Interface edits to a minibinder against a URO-D domain protein

The target is a uroporphyrinogen decarboxylase (URO-D) domain-containing protein from a Planctomycetota bacterium.

Target sequence: MDLAFISDDLGTQNSLLMSPAMWRRHLQPRLKRWCDLVHSYGLKVFFHTDGAAEPLIGGLLECGIDVLNPIQHVCPGMDGASLKAKYGGRVIFHGGVDNQHVLPFGTPDDVRREVCMLRDTLGAGNEGFICCSCHNVQAGTPVENILAMVDQMKQG

Starting minibinder: PPRYRFRNEDDALDILERFLRDIRRNFPDARLNIEIFRDRDGDTVVDVIVDGRIVFEFIRDRRFRRQ

The two are predicted to dock like this:
Amino acid sequence: MDLAFISDDLGTQNSLLMSPAMWRRHLQPRLKRWCDLVHSYGLKVFFHTDGAAEPLIGGLLECGIDVLNPIQHVCPGMDGASLKAKYGGRVIFHGGVDNQHVLPFGTPDDVRREVCMLRDTLGAGNEGFICCSCHNVQAGTPVENILAMVDQMKQG
Amino acid sequence: PPRYRFRNEDDALDILERFLRDIRRNFPDARLNIEIFRDRDGDTVVDVIVDGRIVFEFIRDRRFRRQ
Repeated sequence: MDLAFISDDLGTQNSLLMSPAMWRRHLQPRLKRWCDLVHSYGLKVFFHTDGAAEPLIGGLLECGIDVLNPIQHVCPGMDGASLKAKYGGRVIFHGGVDNQHVLPFGTPDDVRREVCMLRDTLGAGNEGFICCSCHNVQAGTPVENILAMVDQMKQG
Repeated sequence: PPRYRFRNEDDALDILERFLRDIRRNFPDARLNIEIFRDRDGDTVVDVIVDGRIVFEFIRDRRFRRQ
């Protein structure tokens, strides 16, 4: 599948870097132009933004993004059930597995529960969710946690 | 990879469109990917990737940085 990977810093772990009104006025029109261009050549848009981005997700969908990543579900407004209820069927969610605490410092059972929770929320109806770590796996992450994540992803 | 200069985001869009058109015309079966991100200075970078290799990179022309 041909993809355009677009990354932009729109928020912190706790809040947005700019107001939704400022983003809609100054940045949303530009993102729409990028999306329209790559779509006209048959690419899908994979959009990466960290943190508490929920207030902007509606506007991102208006631009035509196809995939939203990484879905840091512990951030305010970003829980999987809420996102699925609001935006399910309009965008594919990609990521979800917490790489800041669960993967590096949890047990294999913690990692398996994380994957199951994400599949039961973002992946409800067995559609619209691609489960993986939110970012690159941190150095020092236990191998057993990586194996648990991959194994649980395979079990469906 | 070869680097091409753009003046502003509108210019980057125009440059990318020309490259996409040429790639689709000349390499219609190739896998095409694009990465659009910000560098450490906050400037937009566009990488055009064909069959897994970066073939072009668009970067800000420093002469047009900052208004």

All structures and binding outcomes here are computer predictions, not measurements.

1. The starting sequence served as the first working design, and the first candidate edited its first helix: Leu13 to Trp, Glu17 to Thr and Leu20 to Lys. Leu13 had rested against target Arg33, Trp34 and Leu37, Glu17 against target Leu37 and Tyr41, and Leu20 against that same tyrosine. The result was a large predicted loss, and the edits were dropped. No reliable binding pose emerged. Added bulk at 13 or a charge at 20 may have disturbed the hydrophobic contacts, but the edits could not be separated.

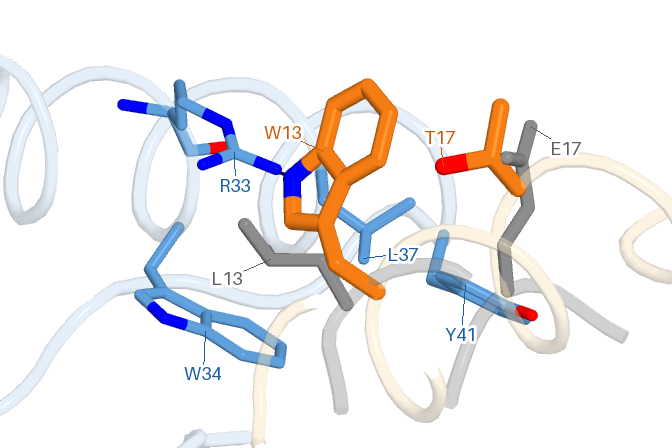
Leu13 to Trp and Glu17 to Thr near target Arg33, Trp34, Leu37 and Tyr41, with old side chains gray, new ones orange and target residues blue. Here and below, any dashes link polar atoms that lie close in one sampled model; the text counts only contacts that most of the models share.

2. Binder Asp10 to Lys reversed the charge of a helix residue that had formed a salt bridge with target Arg33. The edit was predicted to be neutral, so Asp10 stayed. Lys10 made no lasting contact with the target, suggesting that the bridge contributed little, as is common for ion pairs exposed to water.

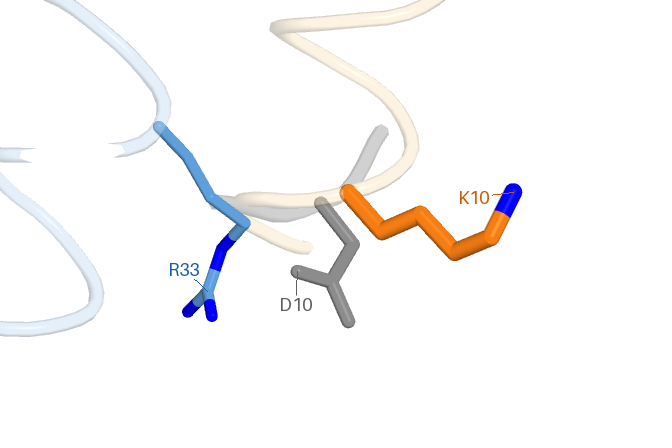
Asp10 to Lys beside target Arg33.

3. The next edit was Ile36 to Phe, in the binder's second strand. Ile36 had made backbone hydrogen bonds with target Phe5 and Ser7 while its side chain met target Ile6 and Trp34. The modelled interface deteriorated sharply, and Ile36 was retained. The candidate had no dependable pose. A rigid ring probably needed more room than was available, and it also lacked the beta branching that suits isoleucine to a strand.

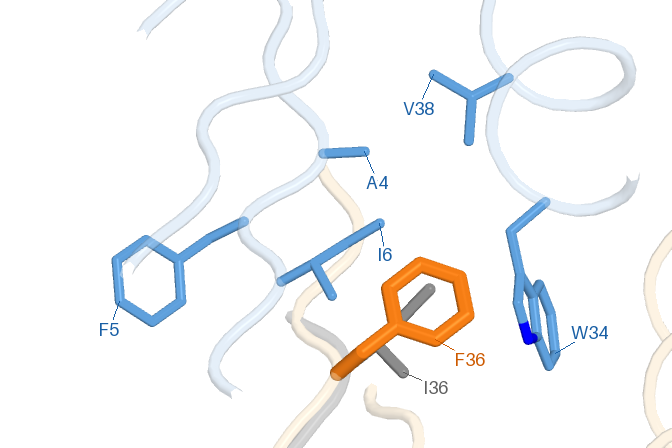
Ile36 to Phe among target Ala4, Phe5, Ile6, Trp34 and Val38.

4. This candidate combined Glu9 to Ile, Leu16 to Met and Asn33 to Phe. On the binder's helix, Glu9 had lain against target Arg30 and Trp34, forming a salt bridge and a hydrogen bond respectively, and Leu16 had touched target Trp34 and Leu37. On the strand, Asn33 had hydrogen-bonded to the backbone of target Leu3. The candidate underperformed badly in silico and was discarded. Losing the polar contacts may have mattered, but without a credible pose no single edit could be blamed.

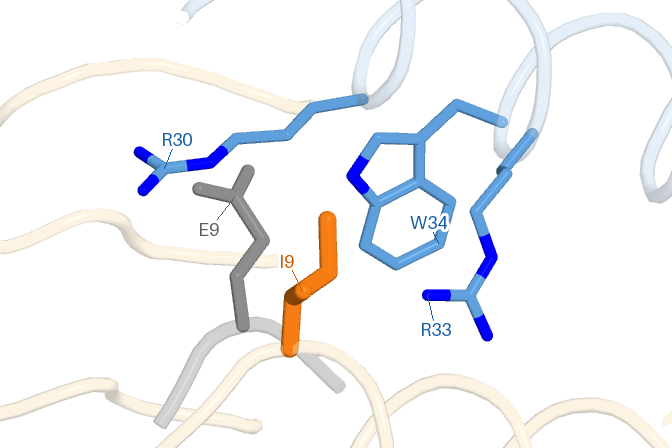
Glu9 to Ile near target Arg30, Arg33 and Trp34.

5. Arg24 to His altered a binder helix residue that had formed a salt bridge with target Asp2 and a hydrogen bond to the backbone of target Tyr41. It was predicted to be strongly deleterious, and Arg24 stayed. No convincing pose was found. Histidine is shorter and mostly uncharged at neutral pH, so it probably could not serve both partners as arginine's long, positive side chain had.

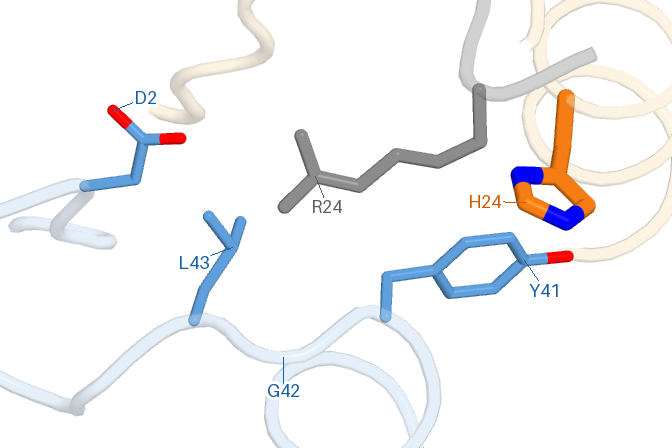
Arg24 to His with target Asp2, Tyr41, Gly42 and Leu43.

6. Binder Glu17, which had leaned on target Leu37 and Tyr41, was the site of the edit Glu17 to Phe. A large predicted loss followed, leaving the working design unchanged. The binder could not be placed reliably. Although leucine and tyrosine are plausible partners for an aromatic ring, the space between the helices may have been too tight for one.

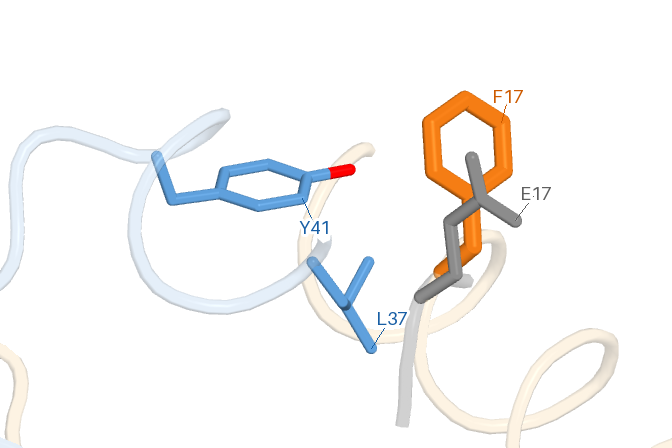
Glu17 to Phe facing target Leu37 and Tyr41.

7. Ile34 to Leu swapped isomers in the binder's second strand, where Ile34 had paired with the backbone of target Leu3 and Phe5 and nestled against target Ala4 and Leu43. The modelled interface deteriorated greatly, so Ile34 was kept. Leu34 held the same contacts, but binder Ala12 lost target Trp34 and binder Leu32 lost its hydrogen bond to target Asp2. Binder Asp14 and Glu17 gained polar contacts with target Arg33 and Tyr41, respectively. These shifts hardly explained so large a drop; the loss of beta branching was a possible cause.

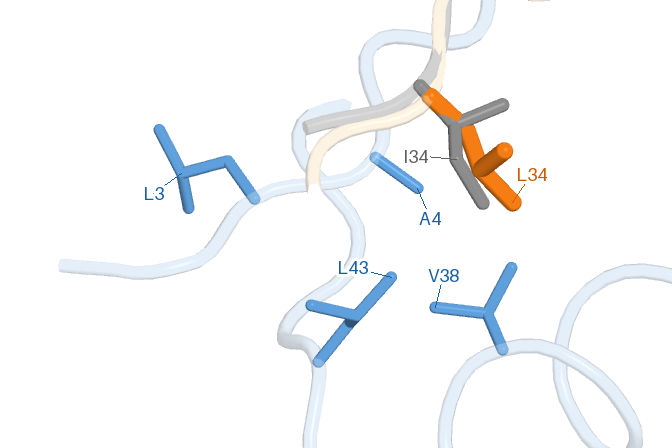
Ile34 to Leu among target Leu3, Ala4, Val38 and Leu43.

8. Asn33 to Val removed the binder side chain that had hydrogen-bonded to the backbone of target Leu3. This candidate outperformed the working design in silico and replaced it. Val33 settled against target Phe5. Its neighbor Leu32 gained backbone pairing with target Leu3 and contact with target Asp2, while letting go of target Leu43. Valine favors strands far more than asparagine does, so it likely steadied the pairing while giving the target's ring a compact nonpolar partner.

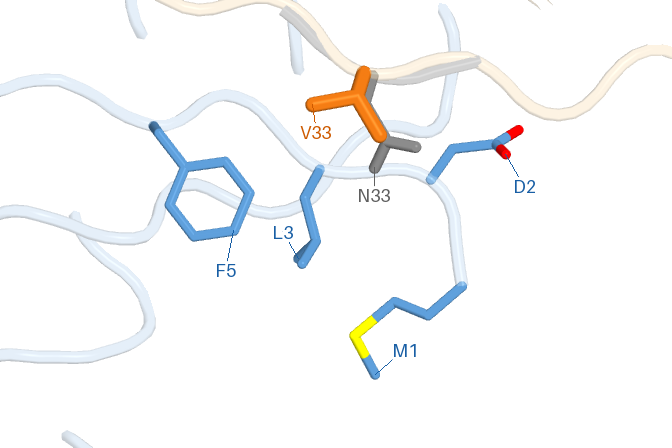
Asn33 to Val beside target Met1, Asp2, Leu3 and Phe5.

9. With Val33 in place, the binder's helix received Glu9 to Ile, Leu13 to Gln and Arg24 to Ile. Glu9 had engaged target Arg30 and Trp34, Leu13 target Arg33, Trp34 and Leu37, and Arg24 target Asp2 and Tyr41. The combination was predicted to be deleterious and was set aside. The pose shifted: Ile9 touched only target Arg30, Gln13 hydrogen-bonded to target Trp34 and the Arg30 backbone, and Ile24 met target Tyr41 and Leu43. Both Gln13 and binder Leu16 were out of contact with target Leu37. The new polar bonds apparently did not repay the lost packing and the lost bridge to target Asp2.

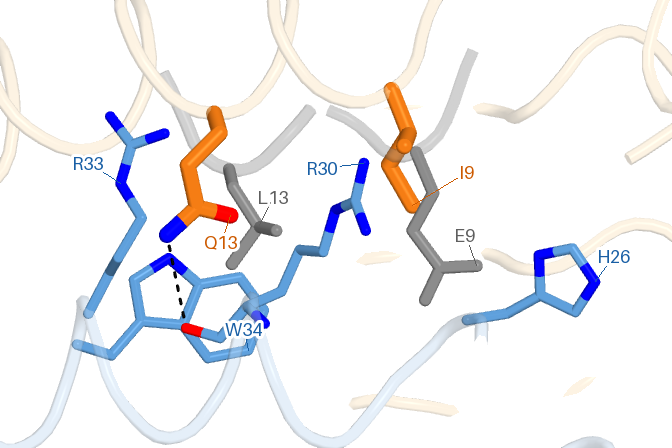
Leu13 to Gln and Glu9 to Ile near target His26, Arg30, Arg33 and Trp34, with the earlier binder overlaid on the candidate's pose.

10. The edits here were Leu13 to Phe, Arg21 to Lys and Val33 to Pro. Binder Leu13 had sat against target Arg33, Trp34 and Leu37, Arg21 against target Tyr41, and Val33 against target Phe5. The predicted loss was large, and none was carried forward. There was no trustworthy pose. Proline, which lacks a backbone NH and often distorts strands, was a natural suspect, though the other edits could have contributed.

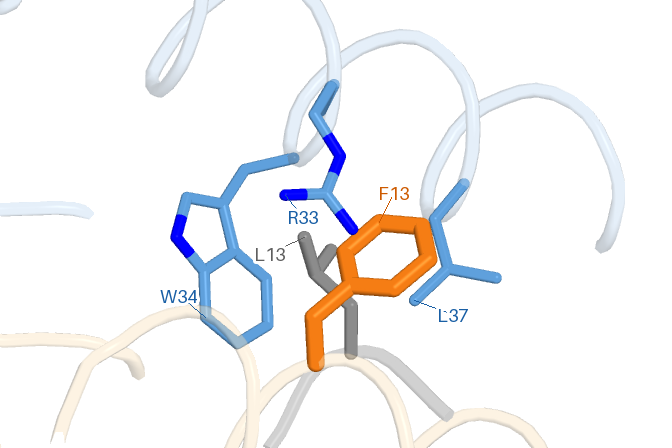
Leu13 to Phe against target Arg33, Trp34 and Leu37.

11. Leu13 to Met and Arg24 to Leu came together with Phe37 to Thr. Binder Leu13 had covered target Arg33, Trp34 and Leu37, Arg24 had held target Asp2 and Tyr41, and Phe37, on the second strand, had only grazed target Ser7. The candidate underperformed by a wide margin in silico and was dropped. It yielded no reliable pose. Removing Arg24 might have been enough, given candidate 5, so this said little about methionine at 13.

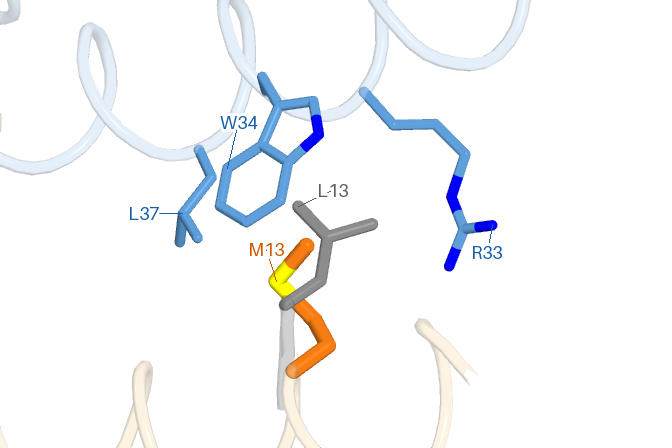
Leu13 to Met near target Arg33, Trp34 and Leu37, with the candidate overlaid on the earlier design's pose.

12. This candidate carried Arg24 to Gln, Arg31 to Glu and Val33 to Asn, the last restoring the starting residue. Binder Arg24 had bonded to target Asp2 and Tyr41, loop residue Arg31 had brushed target Met1 and Asp2, and Val33 had touched target Phe5. The set was predicted to be highly deleterious and was not kept. The binder adopted a different pose, with Gln24 hydrogen-bonded to the backbone of target Thr141, and Glu31 and Asn33 only skimming the region around target Asn136. Replacing positive charges near target Asp2 with neutral and negative ones plausibly made the original site less attractive.

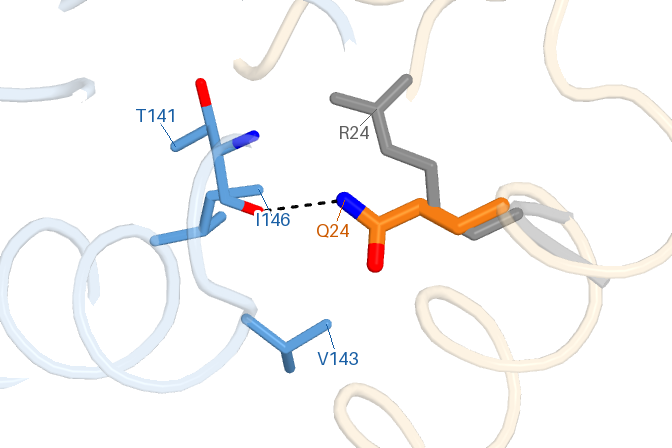
Arg24 to Gln near target Thr141, Val143 and Ile146, with the earlier binder overlaid on the candidate's pose.

13. Next came Leu13 to Tyr, Arg24 to Asn and Ile34 to Phe. Binder Leu13 had contacted target Arg33, Trp34 and Leu37, and Arg24 target Asp2 and Tyr41. Ile34 had paired with the target's strand and touched its Ala4 and Leu43. The modelled interface deteriorated severely, and the working design stood. No credible pose remained. Crowding by the rings and removal of the arginine were both reasonable explanations.

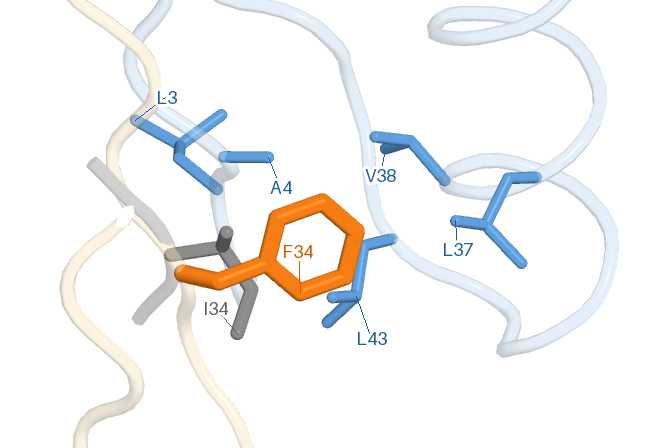
Ile34 to Phe among target Leu3, Ala4, Leu37, Val38 and Leu43.

14. Ile34 to Val trimmed a carbon from the binder residue that had paired with target Leu3 and Phe5 and lain against target Ala4 and Leu43. In silico the edit was roughly neutral, and Ile34 remained. Val34 preserved all those contacts, and binder Leu32 regained target Leu43. Together with the leucine and phenylalanine candidates, this suggested that a beta-branched shape mattered more here than filling extra volume.

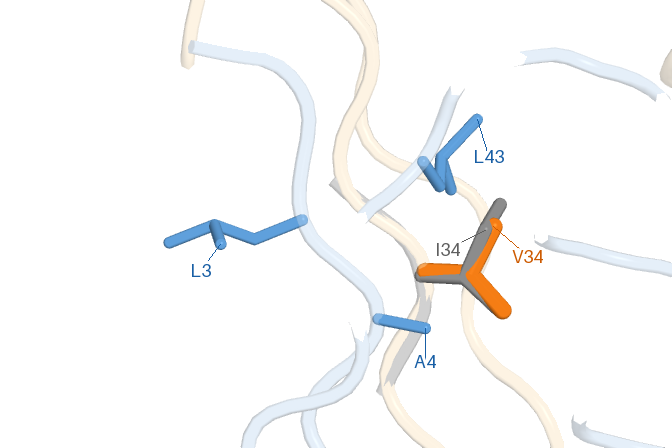
Ile34 to Val beside target Leu3, Ala4 and Leu43.

15. Glu9 to Lys reversed the charge of the binder residue that had formed a salt bridge with target Arg30 and a hydrogen bond with target Trp34. It gave a large predicted loss, so Glu9 stayed. The candidate found no dependable pose. Unlike lysine at 10, lysine here probably could not avoid the target's arginines, adding repulsion to the loss of the old contacts.

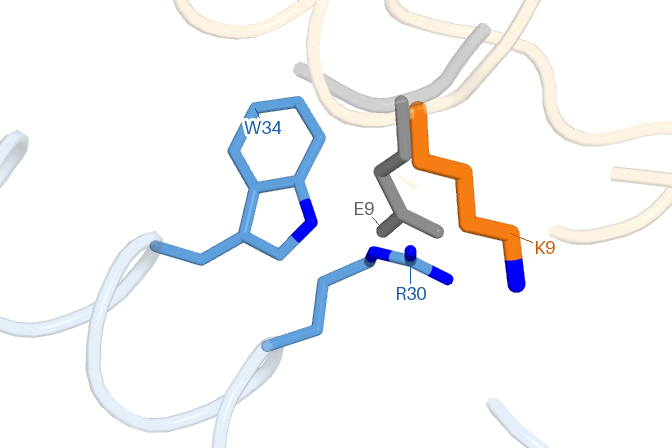
Glu9 to Lys facing target Arg30 and Trp34.

16. This candidate made the edits Glu9 to Phe, Glu17 to Asp and Phe27 to Gln. Binder Glu9 had bonded to target Arg30 and Trp34, Glu17 had rested on target Leu37 and Tyr41, and loop residue Phe27 had made no persistent target contact. The modelled interface improved, and the candidate became the working design. Phe9 spread across target Arg30, Arg33 and Trp34, while Asp17 kept target Leu37 and hydrogen-bonded to target Tyr41. Gln27 stayed clear of the target, and binder Ala12 lost target Trp34. A flat ring can stack with arginine and tryptophan as isoleucine and lysine cannot, which may have offset the lost salt bridge. Still, the credit could not be assigned to any one edit.

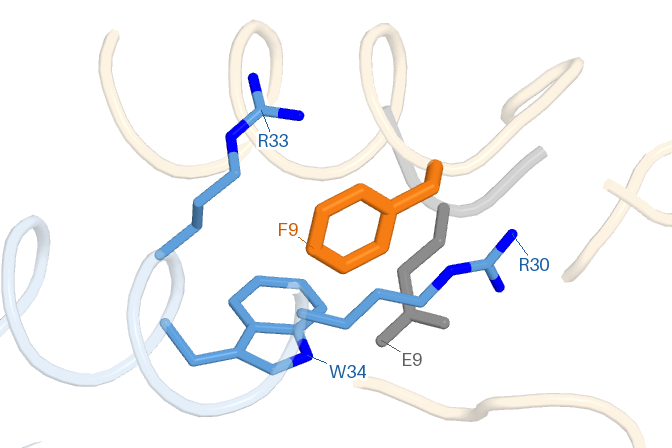
Glu9 to Phe with target Arg30, Arg33 and Trp34.

17. The binder's helix was then given Phe9 to Gln, Leu13 to Trp and Asp17 to Tyr. Phe9 had covered target Arg30, Arg33 and Trp34, Leu13 had met target Arg33, Trp34 and Leu37, and Asp17 had touched target Leu37 and bonded to target Tyr41. The candidate heavily underperformed in silico and was discarded. It had no convincing pose. Large rings at 13 and 17 may have crowded the interface, in line with candidates 1 and 6, just as the ring at 9 was removed.

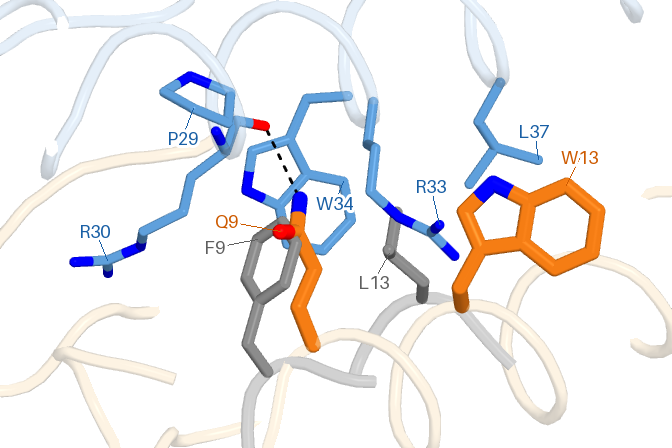
Phe9 to Gln and Leu13 to Trp near target Pro29, Arg30, Arg33, Trp34 and Leu37.

The best design overall was candidate 16, carrying Asn33 to Val, Glu9 to Phe, Glu17 to Asp and Phe27 to Gln. It far outperformed the starting binder in silico, and its interface was predicted with confidence.

Final sequence: PPRYRFRNFDDALDILDRFLRDIRRNQPDARLVIEIFRDRDGDTVVDVIVDGRIVFEFIRDRRFRRQ

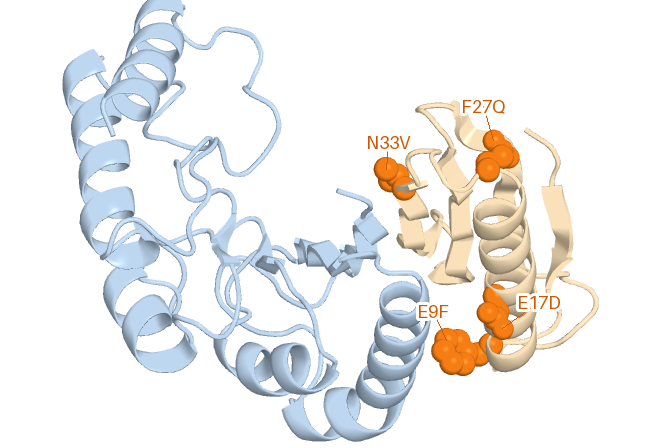
The final complex, with the target pale blue, the binder pale orange and side chains that differ from the start as orange spheres.

The predictions favored a binder that paired one strand with the target's Leu3 to Ser7 segment and laid a helix along its Arg30 to Tyr41 face. On the binder's strand, that meant compact, beta-branched side chains: Val at 33, Ile or Val at 34, and Ile at 36. Leu at 34 and Phe at 36 each brought a large predicted loss alone. Binder Leu32 extended the pairing, and Arg38 formed a salt bridge with target Asp8, though neither was edited.

On the binder's helix, the predictions favored leucines at 13, 16 and 20 over target Trp34, Leu37 and Tyr41, with the caveat that these were only ever changed alongside other edits. Position 9 accepted Glu or, in the best design, Phe, and position 17 suited an acidic residue, Glu or Asp. Every candidate that replaced binder Arg24, the link to target Asp2 and Tyr41, gave a predicted loss, whereas the charge at 10 seemed to matter little. The modelled results argued against lysine at 9, aromatic rings at 17 and, less certainly, large rings at 13 or proline in the paired strand.